On the face of this target, a tryptophan sits on a strand with an arginine right beside it: a broad, flat ring next to a long, positively charged chain. Around the pair lie a small greasy patch on a loop and a scattering of acidic residues. A binder here has to satisfy grease and charge within a few steps of each other.

The target is the ribosomal protein S18 acetylase RimI from Bacteroidales, and the sequence may be one domain of it. RimI enzymes acetylate the N-terminus of ribosomal protein S18. The binder is a minibinder of 67 residues.

Target sequence: MMQFIKATEEQTDDVFAVYSEAIIAMEKDGIHQWDEVYPDKQIISEDIAESRMFIGIEDGRIAVCFVLCEECDDEYKNGRWLYPDSRFNVIHRLCVAPSFQHQGVAARTLCHIEKFCKSNGYDSIRLDCFTQNPYSRKLYDKAGYAVTGYADWRKGRFELREKKI

Starting design: SDEELAEDRGFLERMRRVLESDPRITDPEIRELFDESYAAYEAGEPLDRRSLRRLRRYFRTGSVRER

Computed backbone of the complex, before any changes:
Amino acid sequence: MMQFIKATEEQTDDVFAVYSEAIIAMEKDGIHQWDEVYPDKQIISEDIAESRMFIGIEDGRIAVCFVLCEECDDEYKNGRWLYPDSRFNVIHRLCVAPSFQHQGVAARTLCHIEKFCKSNGYDSIRLDCFTQNPYSRKLYDKAGYAVTGYADWRKGRFELREKKI
Amino acid sequence: SDEELAEDRGFLERMRRVLESDPRITDPEIRELFDESYAAYEAGEPLDRRSLRRLRRYFRTGSVRER
Repeated sequence: MMQFIKATEEQTDDVFAVYSEAIIAMEKDGIHQWDEVYPDKQIISEDIAESRMFIGIEDGRIAVCFVLCEECDDEYKNGRWLYPDSRFNVIHRLCVAPSFQHQGVAARTLCHIEKFCKSNGYDSIRLDCFTQNPYSRKLYDKAGYAVTGYADWRKGRFELREKKI
Repeated sequence: SDEELAEDRGFLERMRRVLESDPRITDPEIRELFDESYAAYEAGEPLDRRSLRRLRRYFRTGSVRER
């Protein structure tokens, strides 16, 4: 059973290794979503220092990392949000360690995130999803995250998505 | 601190490599801002913290807005 905890500063190198390994795996699949500049170790360190980075531990190893916070990029103004008056949380940088991929970890993590956010008084979840990443698009489609708009960033077009929880 | 300076140097070198290899990055303001920051770095001059924040924000989101 996967255990979800907040990442600690002592875990920064281990967390960053998950992202580094995932970037390599995505590049091999032709998914040019992330690179050596983003997300970099400084961004990961800030997420941990601000107590918004979470990790899923399975068999004593980090299987998944994600960030939860209410902050979002200015481009989220492009969203025609279905629940504009809701108290929303935002998922950032959800990343499954390559050795744990294709085992349902992302879907289980998303289920946890929804329960966690709901128990903390959130009514909806927002996120952005790279249009050239078929795995994340399929994940969020199946989980009921509706496309509400788009953001055009340096890597290309991202879908803005929302779900009422 | 010496650790912050080392991180800034590392970031600038990673940005240079990304700018050289990724044809999707076409914003002339970003290129100019990077060129100025990199020139200061090469000359051993103090790095402008506001410029570094703008560059980090751009590479994080693709936006050049200061906030």

The tryptophan is Trp153 and its neighbor is Arg154. The greasy spot is Val37, with Tyr38 next to it, and the nearby acids include Glu36, Asp40, Asp73 and Asp128. The starting design reaches this surface mainly with helix 1 and helix 3.

All structures here, and every gain, loss or tie, are computed estimates, not measurements. Each variant is compared with the template, meaning the best design so far.

## Variant 1: F11Y and R24E

Phe11, on the binder's helix 1, rests against target Val37. Arg24, in the loop after that helix, hydrogen-bonds through its side chain to the backbone of His32 and Lys155, and lies against Lys155 despite their matching charges. F11Y adds a hydroxyl to the ring; R24E reverses a charge.

The pair is predicted to be neutral, so the template stays as it was. The modelled pose shifts: Tyr11 only grazes Asp40, Glu24 holds no steady contact, and binder Asp22 loses its salt bridge with Lys155. Since those losses carry no predicted cost, this edge of the interface probably contributes little.

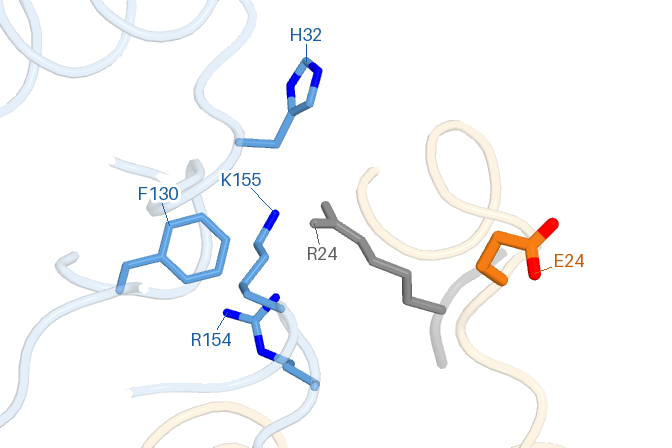
Close-up of R24E with target His32, Phe130, Arg154 and Lys155; the old side chain is gray, the new one orange and the target's residues blue. The close-ups each come from a single predicted structure, whose polar contacts are dashed; the text follows the consensus of the predictions, so the two can differ.

## Variant 2: R14K and Y58E

Arg14, on helix 1, lies along target Glu36, hydrogen-bonds to that residue's backbone and forms a salt bridge with Asp40. Tyr58, on helix 3, covers Arg154. R14K keeps the positive charge on a different side chain, while Y58E trades an aromatic ring for an acid.

Predicted affinity decreases sharply, and the edits are dropped. The model cannot place this variant reliably, so there are no new contacts to read. Losing the ring over Arg154 is one plausible cause, but the lysine was not tested apart from it.

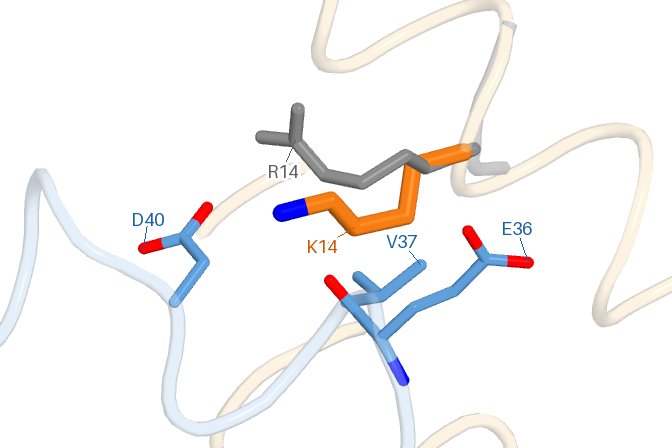
Close-up of R14K, laid onto the earlier design's pose, with target Glu36, Val37 and Asp40.

## Variant 3: M15W and V18Y

Both positions are on helix 1, facing the greasy spot. Met15 makes slight contact with Val37, and Val18 sits against Asp35 and Val37. Each edit installs a large aromatic side chain.

In silico, the variant underperforms the template by a wide margin, and the template is kept. No dependable pose comes out of the prediction. Two bulky rings may simply be too large for the space around Val37, though the pairing hides which one matters more.

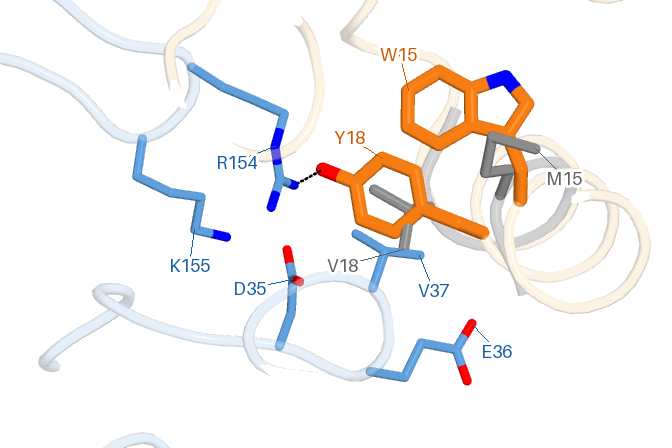
Close-up of V18Y and M15W with target Asp35, Glu36, Val37, Arg154 and Lys155.

## Variant 4: R17E and R60L

Arg17, on helix 1, pairs with target Glu36 in a salt bridge. Arg60, on helix 3, lies against Tyr38. R17E puts an acid where a base was, and R60L replaces a charged chain with a greasy one.

This combination is predicted to impair binding severely, and neither edit is carried forward. Again the model settles on no trustworthy arrangement. An acid at position 17 would face the acid Glu36, so repulsion is a likely contributor; the share owed to R60L is unknown.

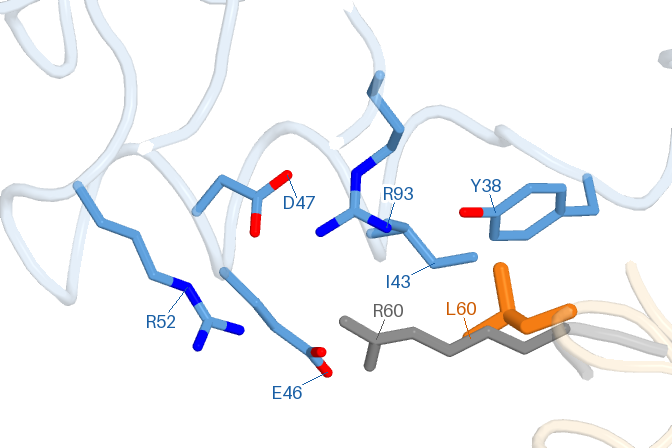
Close-up of R60L, laid onto the earlier design's pose, with target Tyr38, Ile43, Glu46, Asp47, Arg52 and Arg93.

## Variant 5: F11L and F59L

Phe11 rests on Val37. Phe59, on helix 3, touches both Val37 and Arg154, and its backbone hydrogen-bonds to Arg154. Both edits exchange a phenylalanine for leucine, which is still greasy but has no ring.

The double edit is predicted to be strongly deleterious, and the template stands. With no confident placement, the contacts cannot explain the fall. At position 11 the missing ring may matter, since tyrosine, which keeps it, was tolerated there; position 59 cannot be judged from this pair.

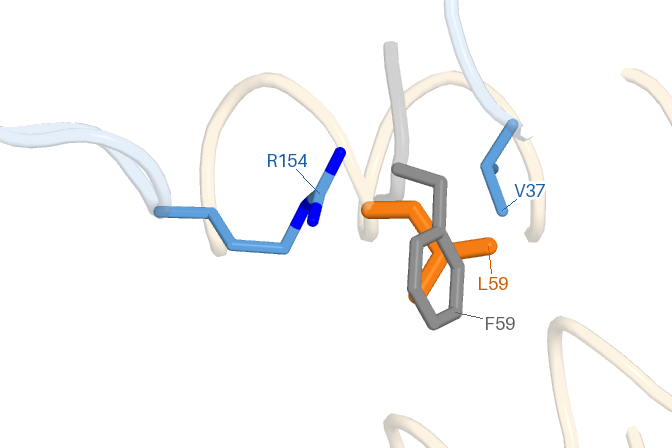
Close-up of F59L with target Val37 and Arg154.

## Variant 6: M15Q and T61A

Met15 lightly touches Val37. Thr61, near the end of helix 3, lies against Trp153 and hydrogen-bonds to it through its backbone. M15Q makes a greasy position polar; T61A trims the side chain and leaves the backbone in place.

Predicted affinity drops by a large amount, and both edits are discarded. The predicted complex is too uncertain to give contacts. A polar side chain suits Val37 poorly, which may be part of the reason, but the alanine could also share the blame.

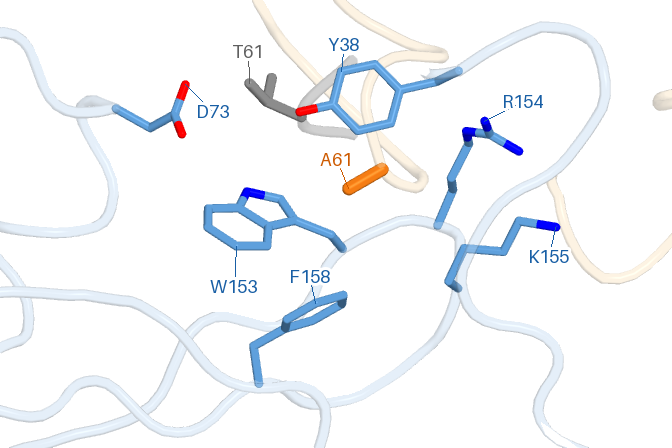
Close-up of T61A, laid onto the earlier design's pose, with target Tyr38, Asp73, Trp153, Arg154, Lys155 and Phe158.

## Variant 7: V18L and D22Q

Val18 sits against Asp35 and Val37. Asp22, in the loop after helix 1, forms a salt bridge with Lys155 while lying uncomfortably near the like-charged Asp35. V18L adds a little bulk; D22Q removes a charge.

Far worse than the template in silico, this variant is set aside, and it too lacks a believable pose. Glutamine cannot form the salt bridge, yet variant 1 lost that same contact at no predicted cost. The extra size at position 18 is another candidate, but the evidence does not settle the matter.

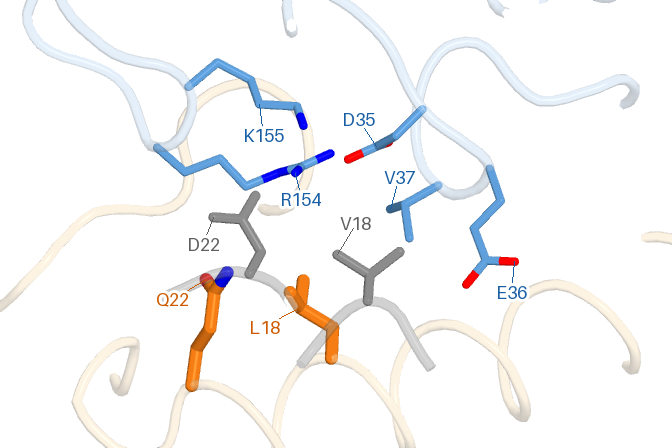
Close-up of V18L and D22Q with target Asp35, Glu36, Val37, Arg154 and Lys155.

## Variant 8: L19I and R24K

Leu19, on helix 1, has no steady contact with the target. Arg24 still reaches the backbone of His32 and Lys155. Both edits are conservative: one greasy side chain for another, and one positive charge for another.

The result is predicted to be neutral, leaving the template unchanged. The pose shifts, Lys24 loses its predecessor's contacts, and Asp22 again comes away from Asp35 and Lys155. As in variant 1, predicted binding seems not to depend on what position 24 touches.

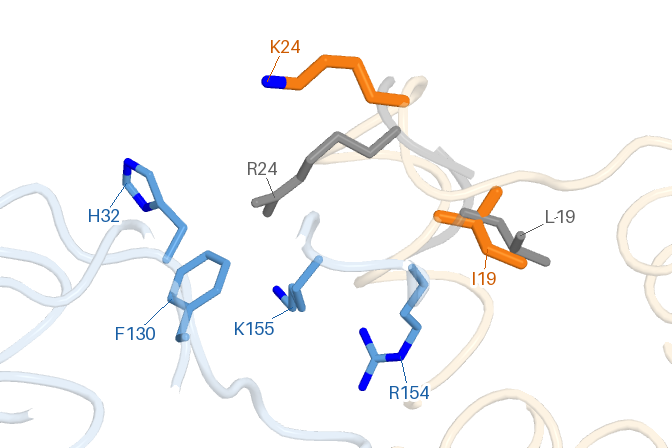
Close-up of R24K and L19I with target His32, Phe130, Arg154 and Lys155.

## Variant 9: R49K and F59A

Arg49, on helix 3, has no steady contact with the target. Phe59 touches Val37 and Arg154, with its backbone hydrogen-bonded to Arg154. R49K preserves the charge; F59A cuts a large ring down to a methyl group.

The variant outperforms the template by a large margin in silico and becomes the new template, carrying Lys49 and Ala59 forward. Ala59 still meets Val37 and keeps the backbone hydrogen bond, but no longer covers Arg154. The pose shifts: binder Glu7 now reaches Lys41, though it also nears the like-charged Asp40, and Arg56 reaches Asp40. The smaller residue at 59 may let the helices settle differently, although R49K was not tested separately.

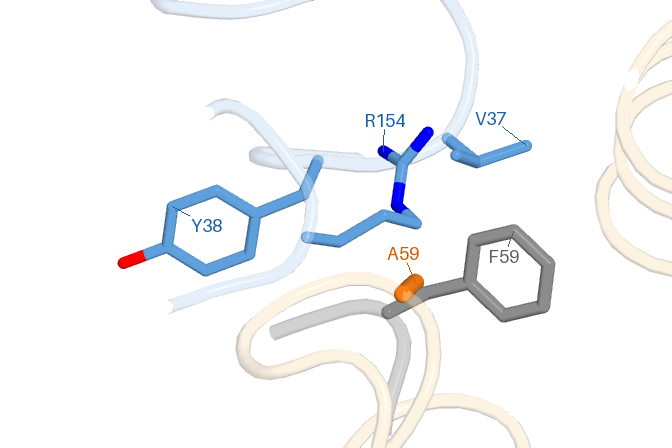
Close-up of F59A with target Val37, Tyr38 and Arg154.

## Variant 10: R60I and T61R

In the new template, Arg60 lies against Tyr38 and Trp153 and forms salt bridges with Asp73 and Asp128. Thr61 touches Trp153 and shares a backbone-to-backbone hydrogen bond with Arg154. Together the edits remove the arginine at 60 and place one at 61.

The swap is predicted to impair binding, plainly though not drastically, and the template is retained. Arg61 does take over both salt bridges, while Ile60 touches Tyr38 and Ile43. But the pose shifts, and Glu7 and Arg56 lose Lys41 and Asp40. Matching the charges is apparently not enough when the side chain that carries them starts from a different position.

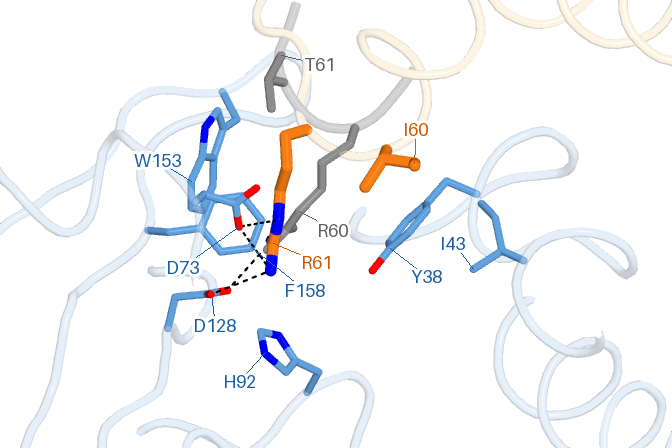
Close-up of T61R and R60I with target Tyr38, Ile43, Asp73, His92, Asp128, Trp153 and Phe158.

## Variant 11: E36A and Y58F

The Glu36 edited here is the binder's own, on helix 2, and it has no steady contact with the target. Tyr58 covers Arg154. E36A removes a charge, and Y58F removes only the ring's hydroxyl.

Predicted affinity stays level, so the template does not change. Phe58 lies against Arg154 just as tyrosine did. The ring therefore seems to be what counts here, with the hydroxyl dispensable.

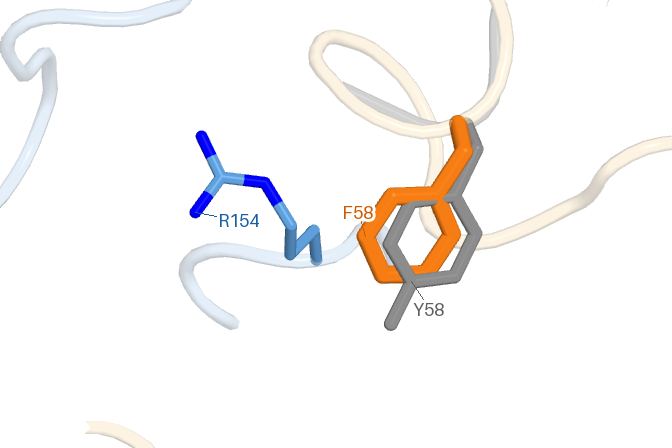
Close-up of Y58F with target Arg154.

## Variant 12: L5A and D8N

Leu5 and Asp8 are both near the start of helix 1, and neither has a steady contact with the target. L5A shrinks a greasy side chain; D8N replaces an acid with its neutral, polar counterpart.

The pair is predicted to be beneficial, a plain gain, and Ala5 and Asn8 join the template. Asn8 now brushes Gln42. Removing a negative charge close to a surface that includes Asp40 may help, but such a light contact explains little, and L5A may contribute as well.

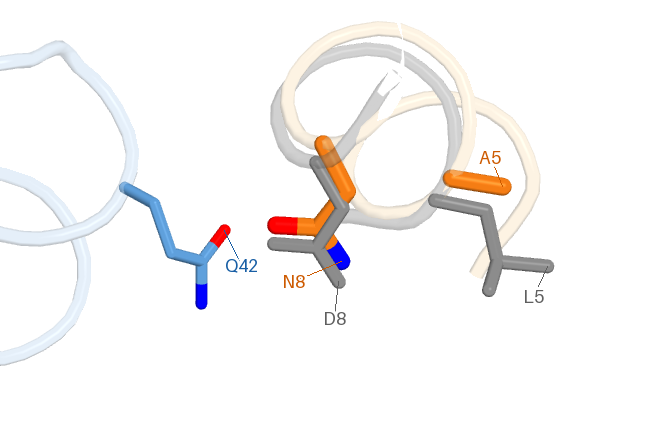
Close-up of D8N and L5A with target Gln42.

## Variant 13: F11W and G62D

Phe11 rests on Val37. Gly62, in the loop just after helix 3, makes a glancing contact with Arg154. F11W enlarges the ring, and G62D gives a bare position an acidic side chain.

Predicted affinity decreases greatly, and the template is unchanged. Trp11 still meets Val37, but Asp62 finds no steady partner. The pose shifts, costing Glu4 its contact with Gln42, Glu7 its contact with Lys41 and Arg56 its contact with Asp40. Tryptophan may be too big for this spot, though G62D could also be responsible.

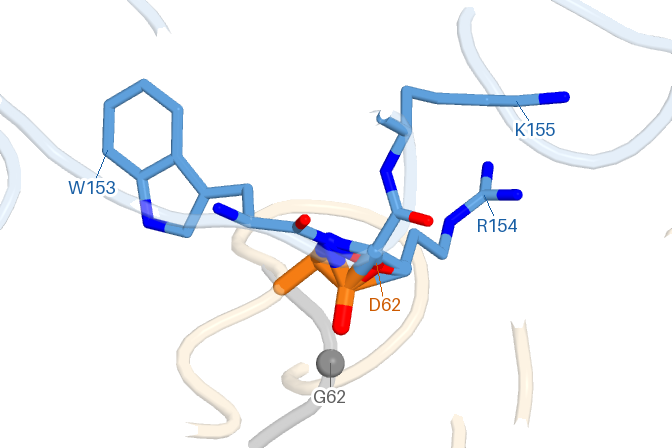
Close-up of G62D with target Trp153, Arg154 and Lys155.

## Variant 14: L19I and R24K

This pair, tried before on the starting design, now meets a different template. Leu19 still has no steady contact, while the side chain of Arg24 hydrogen-bonds to the backbone of Arg154.

Once more the edits are predicted to be neutral, and the template remains. Lys24 loses the hydrogen bond without visible penalty. That agrees with the earlier variants at position 24: contacts made from this loop seem to add little.

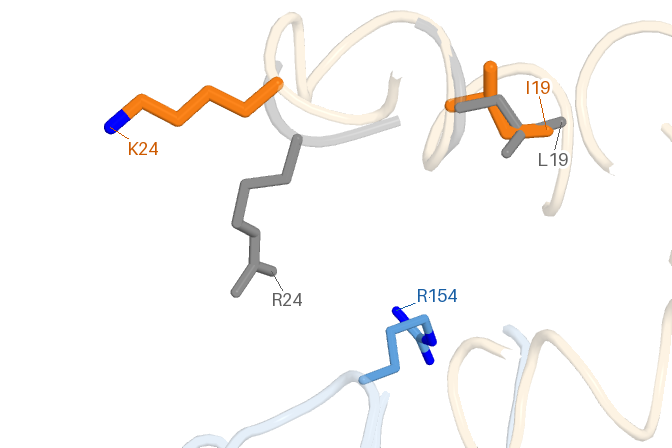
Close-up of R24K and L19I with target Arg154.

## Variant 15: A6L and V64L

Ala6, on helix 1, and Val64, in the tail after helix 3, are both out of steady contact with the target. Each edit enlarges a greasy side chain.

The variant is predicted to bind far less well, so the template holds. Neither leucine touches the target, but Glu4 loses Gln42, and Arg56 loses its contacts with Asp40 and Ile43. The added bulk may act indirectly, through the binder's own shape; the contacts alone do not show how.

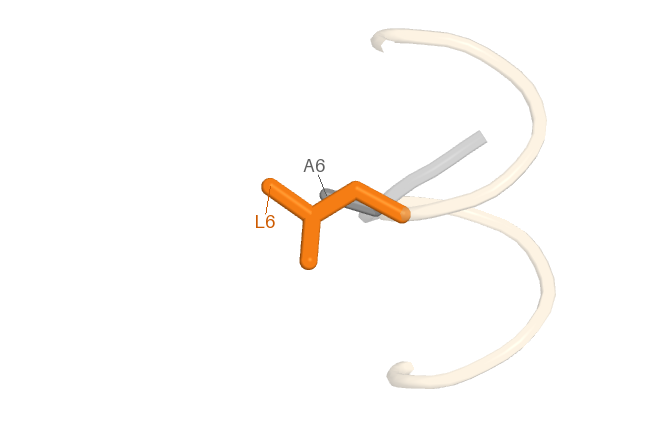
Close-up of A6L, with no target residue near enough to be drawn.

## Variant 16: I30F and E42L

Ile30 and the binder's Glu42 are both on helix 2, away from the target. I30F brings in a larger, aromatic side chain, and E42L turns a charged position greasy.

In silico, this variant underperforms the template, by less than the one before it, and is not adopted. Both new residues remain clear of the target, yet Glu4 and Arg56 lose the same contacts as in variant 15. A disturbance within the binder is a reasonable guess, but no more than that.

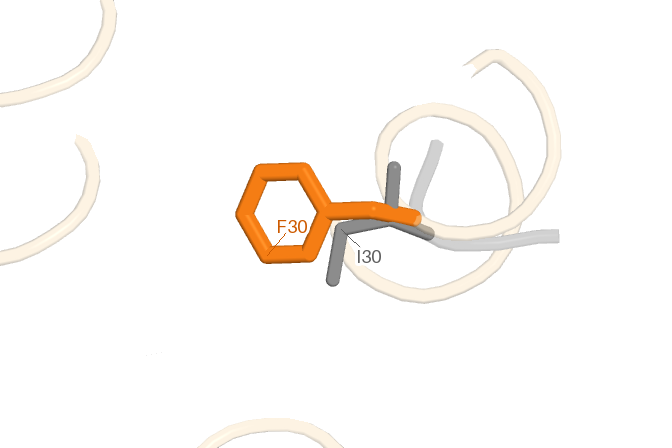
Close-up of I30F, with no target residue near enough to be drawn.

## Variant 17: A6L and R57H

A6L returns with a new partner. Arg57, on helix 3, has no steady contact with the target, and neither does Ala6. R57H substitutes a smaller, aromatic side chain.

No meaningful change in affinity is predicted, and the template stays. Neither new residue reaches the target. Because A6L is tolerated here, the large loss in variant 15 more likely comes from V64L, or from the two leucines together.

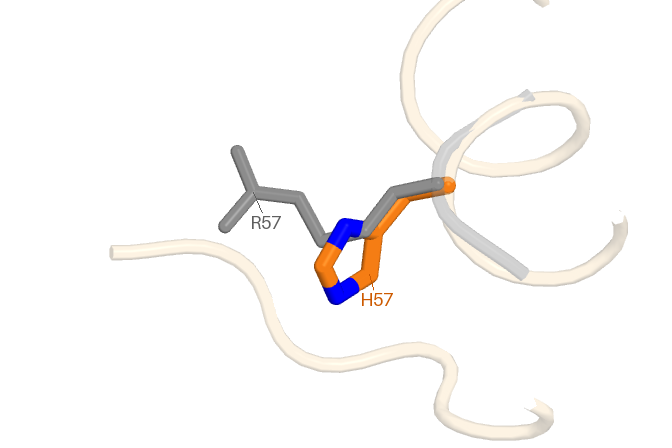
Close-up of R57H, with no target residue near enough to be drawn.

## Variant 18: M15S and R56K

In this template Met15 rests firmly on Val37. Arg56, on helix 3, touches Asp40, Gln42 and Ile43 and forms a salt bridge with Asp40. M15S brings in a small polar residue; R56K keeps the charge.

The outcome is a steep predicted loss, and both edits are rejected. Lys56 keeps the salt bridge and Gln42 but gives up Ile43, while Ser15 hardly meets Val37. Serine offers little greasy surface, which fits the failure of glutamine at the same position, though R56K may add to the damage.

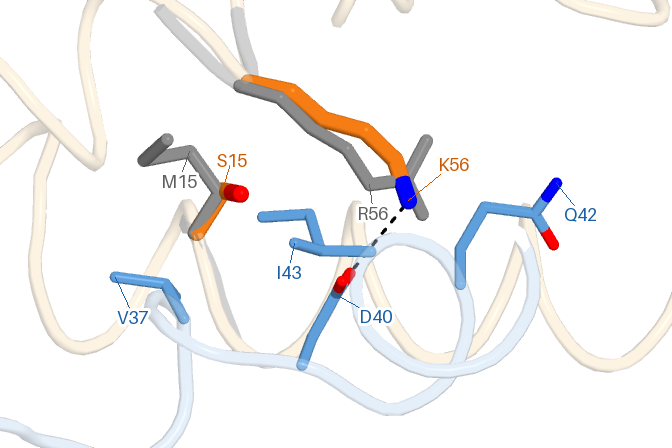
Close-up of R56K and M15S with target Val37, Asp40, Gln42 and Ile43.

## Variant 19: N8D and A59F

Asn8 brushes Gln42. Ala59 meets Val37, and its backbone hydrogen-bonds to Arg154. These edits restore the starting design's residues at both positions.

Predicted affinity falls steeply, and the template is kept. Phe59 regains its contact with Arg154, but the pose shifts: Glu4, Glu7 and Arg56 lose Gln42, Lys41 and Asp40, and Asp22 again nears the like-charged Asp35. The large ring probably favors a poorer arrangement, with the restored acid a possible second cause.

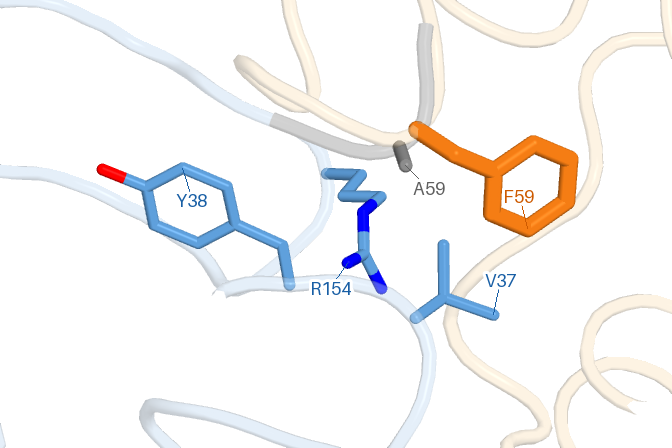
Close-up of A59F with target Val37, Tyr38 and Arg154.

## The final design

The best design overall is the template reached at variant 12. It differs from the start by L5A, D8N, R49K and F59A, and is predicted to bind far better.

Final design: SDEEAAENRGFLERMRRVLESDPRITDPEIRELFDESYAAYEAGEPLDKRSLRRLRRYARTGSVRER

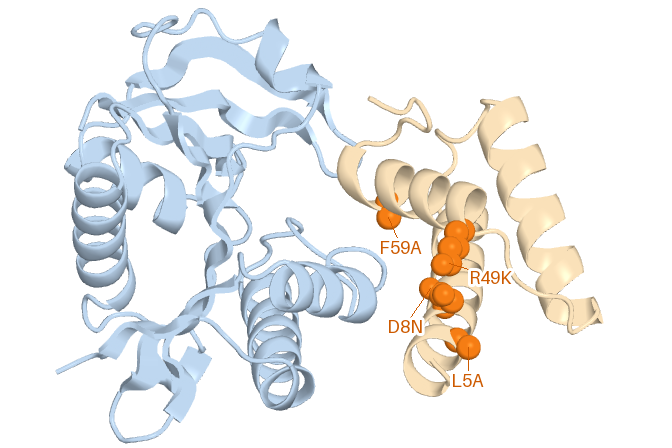
The whole final complex, with the target in pale blue, the binder in pale orange and the side chains that differ from the start as orange spheres.

## What this target wants from a binder

The predictions favor a greasy, well-fitted strip on helix 1 facing Val37. Position 11 wants a phenylalanine-sized ring: tyrosine is tolerated, while leucine and tryptophan both appear in failed pairs. Position 15 favors methionine over tryptophan, glutamine or serine, and position 18 favors valine over leucine or tyrosine, always with the caution that each was tested alongside another edit.

Around that strip, the acids call for positive charge. Arg14 and Arg17 serve Glu36, Arg56 serves Asp40, and Arg60 reaches Asp73 and Asp128 while lying against Tyr38 and Trp153. Replacing Arg60 with a greasy residue accompanies a loss both times, and moving the arginine to 61 does not rescue it. Thr61 is best left alone beside Trp153. An acid at position 17 looks unwise, and lysine at 14 or 56 is unproven, having appeared only in losing pairs.

Position 58 wants an aromatic ring over Arg154, with or without the hydroxyl. Its neighbor at 59 wants to be small: alanine arrives with the largest gain, and restoring phenylalanine accompanies a steep loss, though neither test isolates it. Near Gln42, neutral asparagine at position 8 seems preferable to aspartate, with the same reservation.

Position 24 tolerates change, so its contacts are a poor guide. Residues that never touch the target still deserve care, because edits at 64, 30 and 42 accompany losses that the interface alone does not explain.